# Mutating a minibinder against an SRPBCC family protein

The target is an SRPBCC family protein from Actinomycetota, or possibly one domain of it.

Target sequence: MTRVDIAADLNSEDETGFVWTFLDEAADPSLIRPRQLVVAGSGSTSAVCEVIDLEERSAGTVVHLRVLPGTIEQYRRLLSRVGA

Starting binder: SLKEIAKTISIIINILLDIVAILRIKYGEKDEDLVDEATSTLVEVIINQHDKNYKGAIEKIYEILEVIKEILSRN

Computed backbone of the complex, before any changes:
């Protein structure tokens, strides 16, 4: 299953200790908001993450993600967006 | 026993996952901040249970119930 909300390298943490990626890696950037749950990753390596914050940098908007325990199926109903 | 407590917390988590999903559908735009708080608090229950901090998980369960009550009282 390769359907992710935002592409990220789940092994790539920055100085905050969170996984990071750029907002432009999102399929729909409007779904990427703090405290929301998203599926992040690439290919067959994906996980549910909590969006921690979005940080404006000169290179672009950085998204920080906290990788959550468990399976995507566990969180499936929380991954649906109301009004999106 | 600790095994029974852990099992009970897992059952509660699954129920809360469904409840928060419903609240997101109904109130996710109207009370976005509260629904987001409920989601984040549920994440803390899950993380505490995963870390076998059952006291912490129970404390967060009480917190999310208060958030849910607030959402319902506004609507």
């Amino acid at each position: 299953m390769t359907r992710v909300d935002i592409a990220a390298d789940l092994n790539s943490e920055d100085e905050t200790g969170f996984v990071w990626t750029f907002l432009d890696e999102a399929a729909d950037p409007s779904l990427i908001r703090p405290r929301q749950l998203v599926v992040a990753g690439s290919g067959s390596t994906s996980a549910v993450c909590e969006v921690i914050d979005l940080e404006e940098r000169s290179a672009g908007t950085v998204v920080h993600l906290r990788v959550l325990p468990g399976t995507i199926e566990q969180y499936r109903r929380l991954l649906s967006r109301v009004g999106a | 026993s600790l095994k029974e407590i852990a099992k009970t917390i897992s059952i509660i988590i699954n129920i809360l996952l469904d409840i928060v999903a419903i609240l997101r559908i109904k109130y996710g735009e109207k009370d976005e901040d509260l629904v987001d708080e409920a989601t984040s608090t549920l994440v803390e229950v899950i993380i505490n249970q995963h870390d076998k901090n059952y006291k912490g998980a129970i404390e967060k369960i009480y917190e999310i119930l208060e958030v849910i009550k607030e959402i319902l009282s506004r609507n």

All structures and changes in binding described here are computed, not measured.

1. Val43Phe enlarges a valine on the binder's second helix that rests against target Leu68. The modelled interaction gets weaker than in the starting design. No reliable pose emerges, so it is only a guess that the ring is too bulky for this spot.

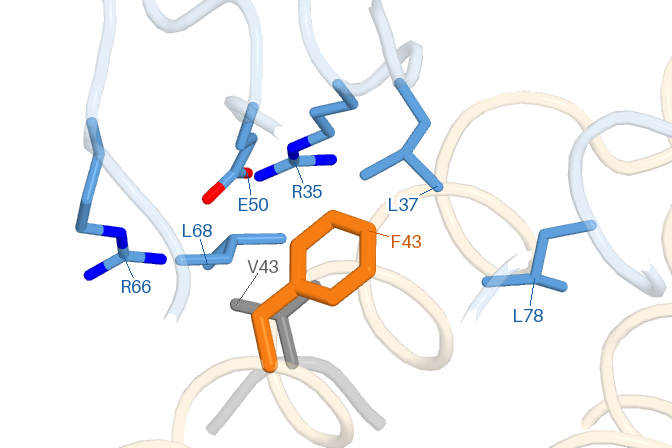
Val43Phe, with the old side chain in gray, the new one in orange and target residues, including Leu37 and Leu68, in blue. The close-ups each come from a single predicted structure, whose polar contacts are dashed; only those that persist from model to model count as bonds in the text.

2. Thr39Glu/Ser40Gln changes two neighbors on the second helix: the threonine touches target Leu37, and the serine hydrogen-bonds to target Glu50. Predicted affinity decreases. The binder shifts, with Glu39 meeting target Leu78 and Gln40 making little contact. A charge among leucines and a lost hydrogen bond are both plausible costs.

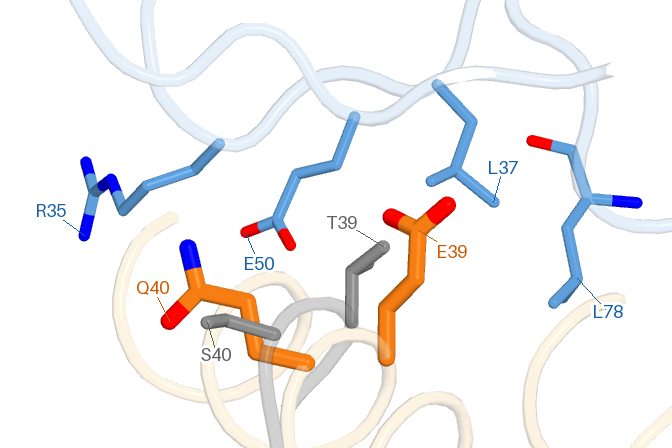
Thr39Glu/Ser40Gln beside target Arg35, Leu37, Glu50 and Leu78.

3. Arg24Tyr/Asp36Tyr replaces two hydrogen-bond partners of target Gln36. Arg24, on the binder's first helix, also touches target Leu78, while Asp36, on the second, touches target Arg35. The modelled interface deteriorates. Tyr36 keeps its bond, but Tyr24 trades its own for a backbone hydrogen bond with target Arg81. This polar patch may suit charged side chains better than rings.

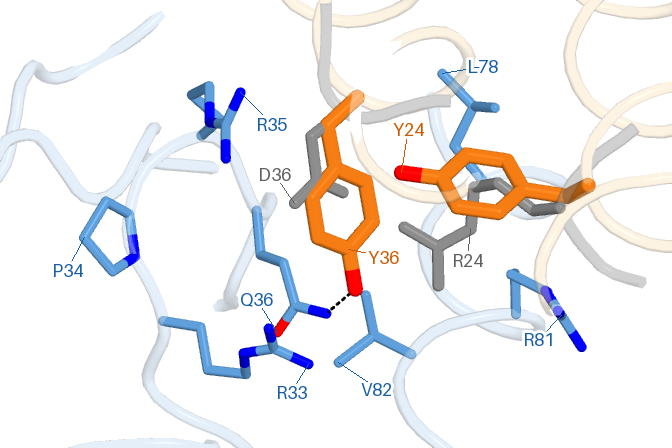
Arg24Tyr/Asp36Tyr among target residues including Arg35, Gln36, Leu78 and Arg81.

4. Asp33Glu/Thr39Leu alters a second-helix aspartate that only grazes target Arg35, along with the threonine against target Leu37. The modelled interaction gets stronger, and this variant becomes the running best. The longer Glu33 forms a salt bridge with target Arg35, and Leu39 contacts both Leu37 and Leu78 of the target. Joining those two hydrophobic side chains probably helps, though the mutations are not tested separately.

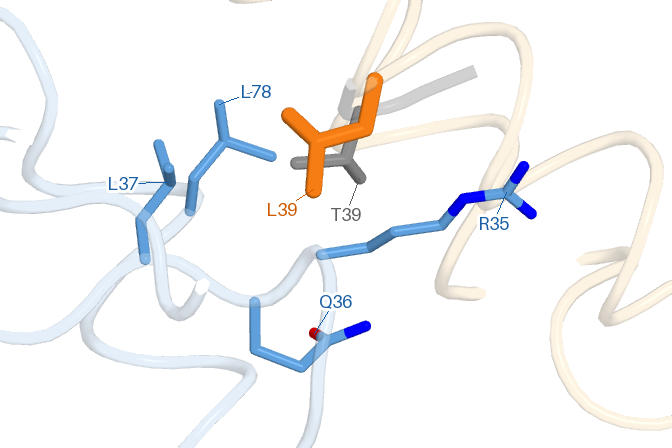
Thr39Leu with target Arg35, Gln36, Leu37 and Leu78.

5. Ser40Gln lengthens a serine that, in the running best, hydrogen-bonds to target Arg35. Predicted affinity decreases sharply. The glutamine hardly engages the target, and binder Glu33 loses its salt bridge. A small side chain here seems to let the target's arginine settle against the helix.

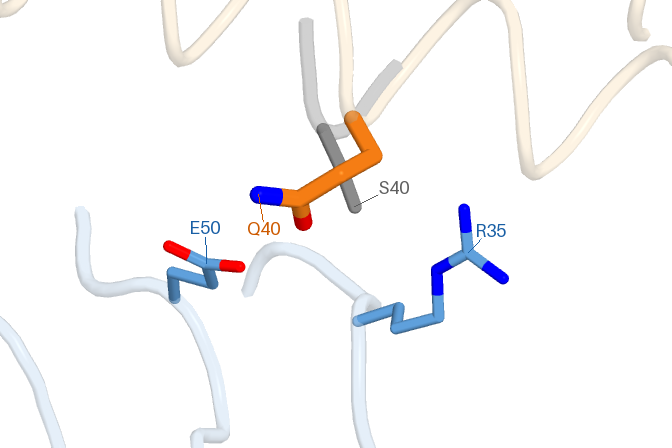
Ser40Gln next to target Arg35 and Glu50.

6. Ile25Leu/Leu39Phe changes a first-helix residue with no lasting target contact and the leucine spanning target Leu37 and Leu78. The modelled interface deteriorates badly. Phe39 leaves target Leu78 for Arg35 and Glu50, while binder Arg24 loses both its existing hydrogen bonds and gains one to the backbone of target Arg35. The ring is the likelier culprit, perhaps fitting poorly between the leucines.

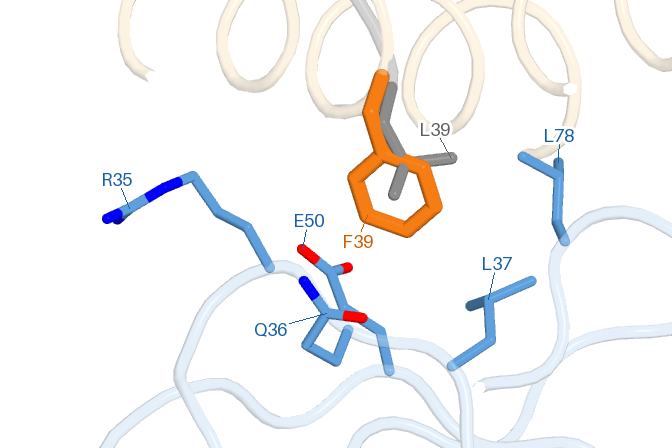
Leu39Phe with target Arg35, Gln36, Leu37, Glu50 and Leu78.

7. Asp18Leu puts a hydrophobic residue where the binder's first helix makes a salt bridge with target Arg77. The modelled interaction gets weaker. The binder adopts a different pose in which Leu18 has no regular partner, suggesting that the charge pair helps to position it.

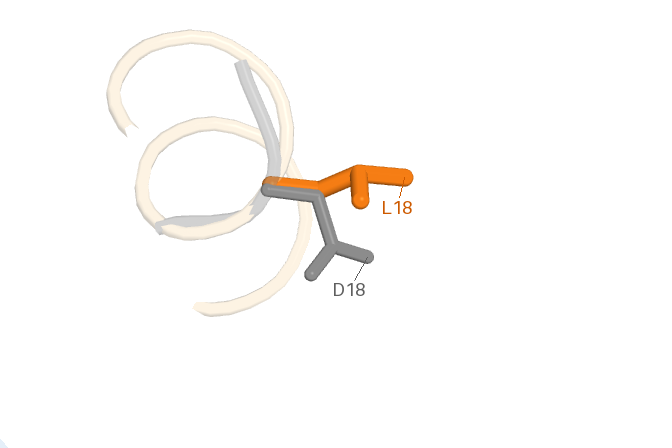
Asp18Leu, with the previous binder overlaid on the variant's pose and no target residue near enough to draw.

8. Glu32Lys reverses the charge of a second-helix residue paired with target Arg33. The result is a decrease in predicted affinity. Again the binder docks differently, and Lys32 finds no consistent contact. Replacing an attraction with two like charges is the probable cause.

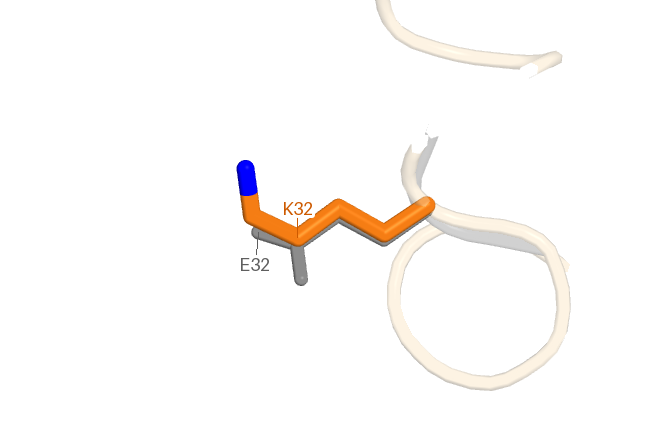
Glu32Lys, with the previous binder superimposed on the variant's pose and no target residue within drawing range.

9. His50Ile swaps the second-helix histidine lying against target Pro69 for a branched, nonpolar residue. The modelled interaction gets much weaker. Ile50 still touches the proline, so that contact alone does not explain the result. Losses elsewhere, including binder Ile47 against target Leu68, hint at a wider disturbance.

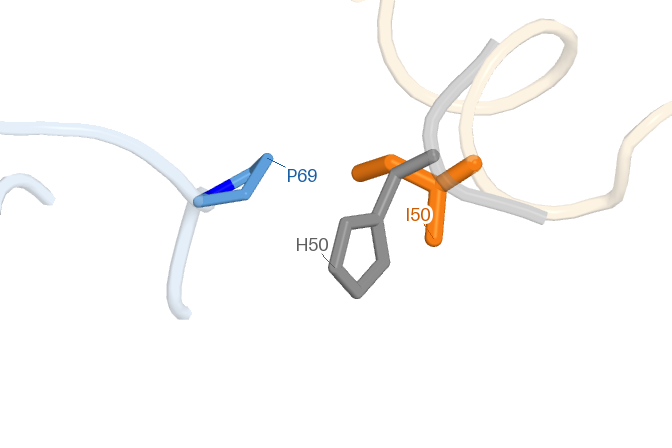
His50Ile beside target Pro69.

10. Arg24Leu/Glu33Asp replaces the arginine that hydrogen-bonds to target Gln36 and the Leu78 backbone, and shortens the glutamate paired with target Arg35. Predicted affinity decreases. Leu24 rests on target Leu78 and Arg81 without hydrogen bonds, and Asp33 scarcely reaches its partner. The lost polar contacts may outweigh a new salt bridge from binder Asp36 to target Arg81.

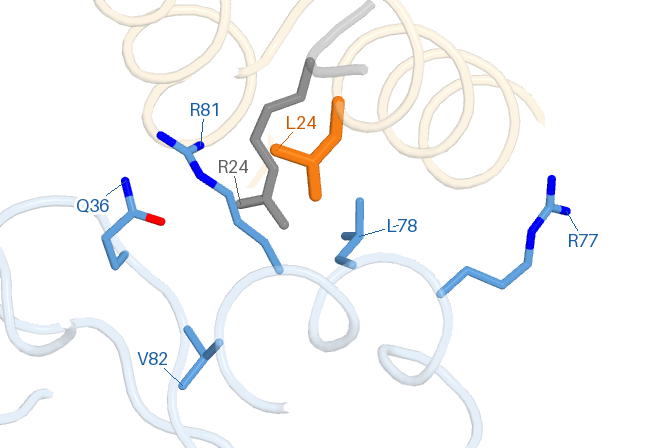
Arg24Leu with target Gln36, Arg77, Leu78, Arg81 and Val82.

11. Ala21Glu/Leu39Gln makes two nonpolar positions polar: a first-helix alanine touching target Arg77 and Leu78, and the leucine between target Leu37 and Leu78. The modelled interface deteriorates. Glu21 gains a salt bridge with target Arg77, and Gln39 bonds to the backbone of target Arg35, but these apparently cannot make up for the lost leucine packing.

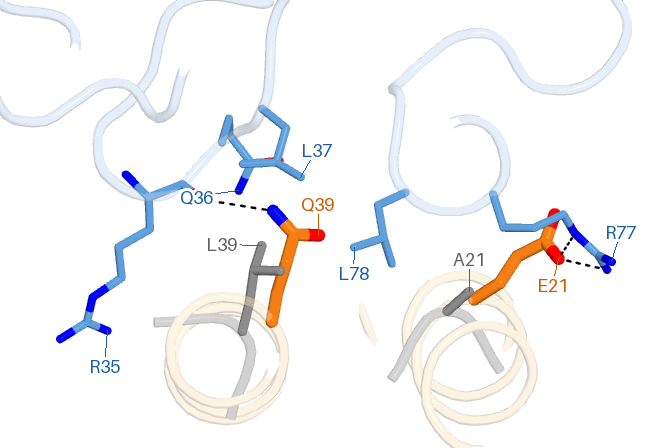
Ala21Glu/Leu39Gln near target Arg35, Gln36, Leu37, Arg77 and Leu78.

12. Leu39His places a polar ring at that same position between target Leu37 and Leu78. Predicted affinity decreases steeply. The binder takes up another pose, with His39 just brushing target Pro69. Like the phenylalanine and glutamine variants, this suggests a preference for an aliphatic side chain.

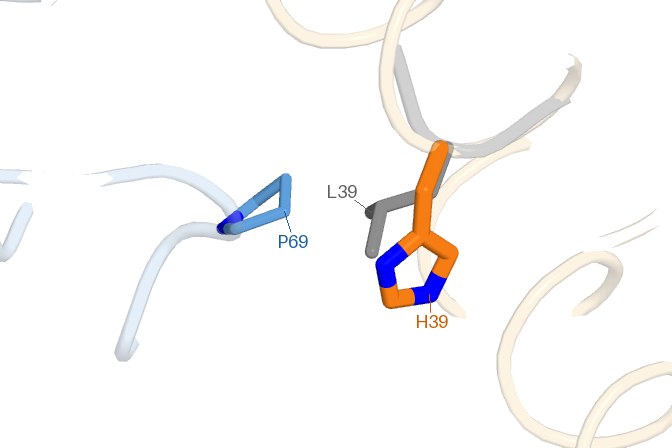
Leu39His and target Pro69, with the previous binder overlaid on the variant's pose.

13. Ile25Leu/Glu33Phe combines a change away from the contact surface with removal of the glutamate paired with target Arg35. The modelled interaction is essentially unchanged, and the running best stays. Phe33 makes only glancing contact with the arginine. The salt bridge therefore looks dispensable, which points indirectly to Leu39 as the source of the gain in variant 4.

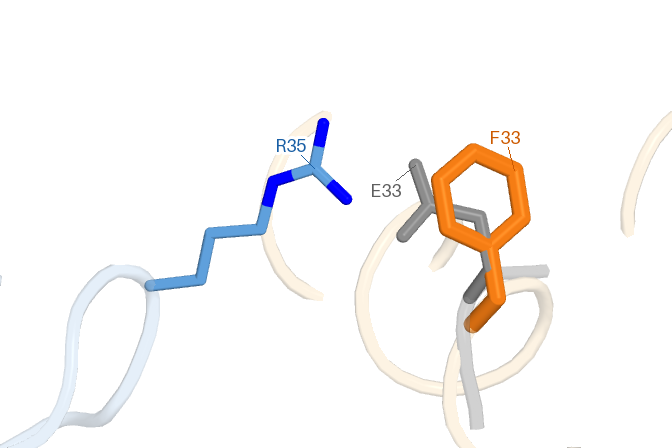
Glu33Phe beside target Arg35.

14. Leu17Met/Ile25Ala changes two first-helix residues, a leucine touching target Gln74 and Tyr75 and the isoleucine with no regular target partner. The modelled interface improves, and both mutations join the running best. Met17 keeps both contacts and adds target Leu78, which binder Val20 also regains while binder Ala21 loses it. Flexible methionine may follow the target's helix more closely, although Ala25 could contribute indirectly.

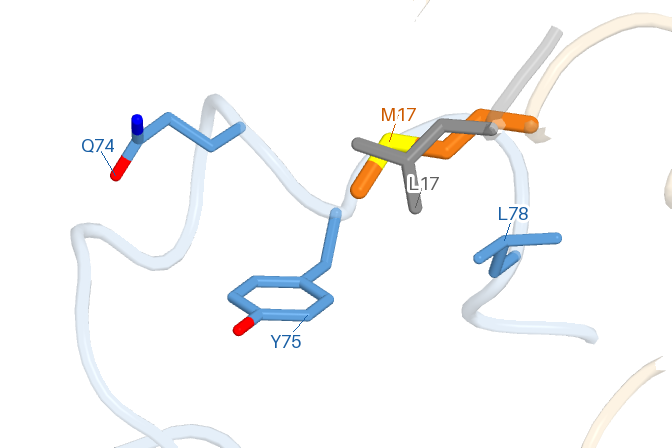
Leu17Met with target Gln74, Tyr75 and Leu78.

15. Met17Leu/His50Phe reverts the methionine spanning target Gln74, Tyr75 and Leu78 and replaces the histidine on target Pro69. There is a large decrease in predicted affinity. Leu17 retains only target Leu78, and although Phe50 still meets the proline, binder Ile46 no longer does. Thinner packing on either helix could be responsible.

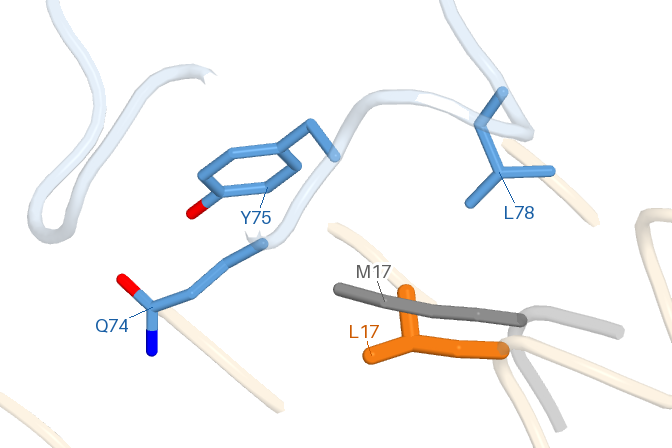
Met17Leu beside target Gln74, Tyr75 and Leu78.

16. Met17Leu/Asp36Ser pairs the same reversion with a change to the aspartate that touches target Arg35 and hydrogen-bonds to target Gln36. The modelled interaction gets far weaker. Leu17 now only skims the target. Ser36 preserves both contacts but lacks the negative charge, which may matter near the target's arginines. Neither mutation can be blamed alone.

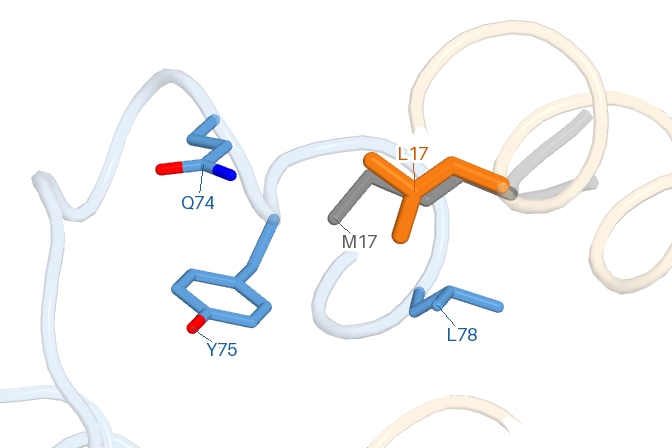
Met17Leu in this variant, with target Gln74, Tyr75 and Leu78.

17. Arg24Lys keeps the positive charge at a position that lies against target Leu78 and hydrogen-bonds to its backbone and to target Gln36. Predicted affinity increases, making this the running best. Lys24 still leans on the leucine but bonds to the backbone of target Val82 instead. With fewer hydrogen bonds than before, the gain may come from a slimmer side chain fitting that loop better.

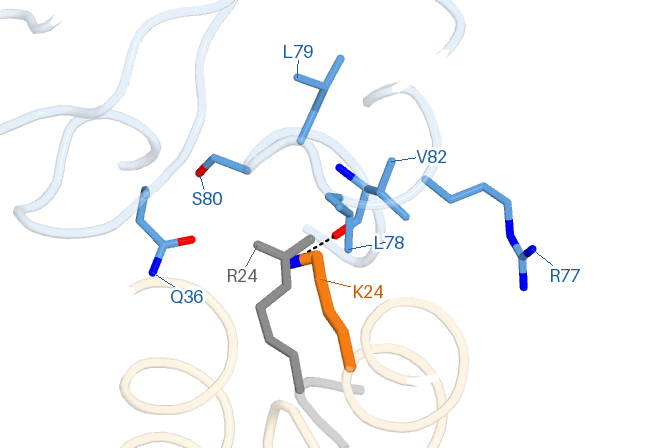
Arg24Lys among target residues including Gln36, Leu78 and Val82.

18. Asp36Tyr, this time alone, replaces the aspartate hydrogen-bonded to target Gln36. The modelled interface deteriorates markedly. Tyr36 keeps the bond and presses against target Arg35 and Gln36, but binder Met17 loses target Gln74, and binder Lys24 exchanges its packing on target Leu78 for a backbone bond. As with serine, the hydrogen bond seems insufficient without a compact acidic side chain.

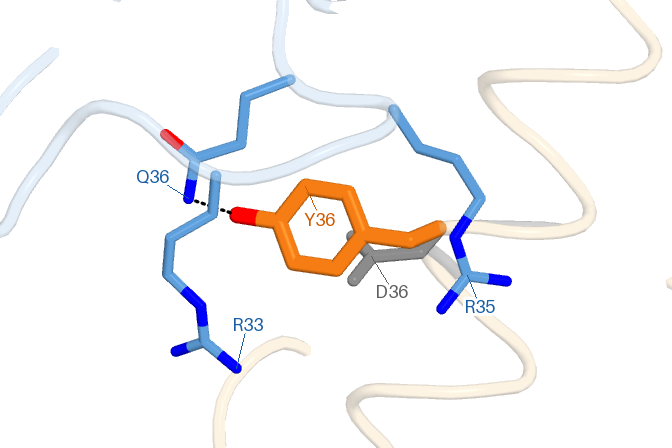
Asp36Tyr with target Arg33, Arg35 and Gln36.

The best design overall is variant 17, which carries Leu17Met/Arg24Lys/Ile25Ala/Asp33Glu/Thr39Leu. Its interface is modelled with confidence, and its predicted binding is far stronger than that of the starting design.

Final binder: SLKEIAKTISIIINILMDIVAILKAKYGEKDEELVDEALSTLVEVIINQHDKNYKGAIEKIYEILEVIKEILSRN

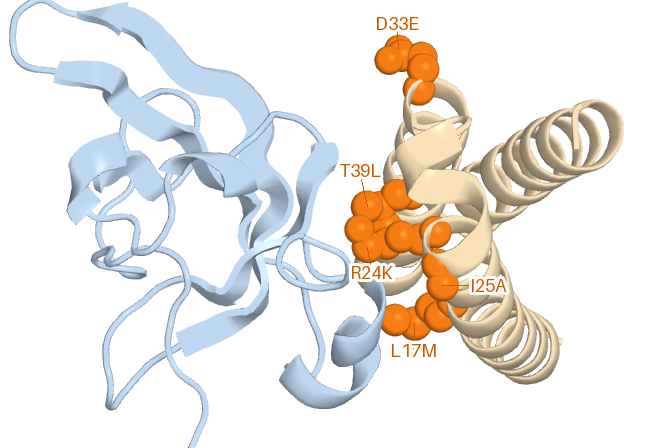
The final complex, with the target in pale blue, the binder in pale orange and side chains that differ from the start as orange spheres.

The predictions favor a binder whose two helices cover the target's hydrophobic Leu37, Leu68, Pro69, Tyr75 and Leu78. On the binder, that means aliphatic Leu39 and compact Val43, probably flexible Met17, and support from Val20, Ile46 and Ile47. Histidine suits position 50 better than the nonpolar replacements tried.

Around this core, the predictions favor acids facing the target's arginines: binder Asp18 for target Arg77 and binder Glu32 for target Arg33, while binder Glu33 appears optional. They also favor aspartate at binder position 36, a small serine at 40, and lysine at 24 to reach the target's backbone. The things to avoid are rings at 36, 39 or 43, polar residues at 39, glutamine at 40, and removing or reversing the charges at 18 and 32.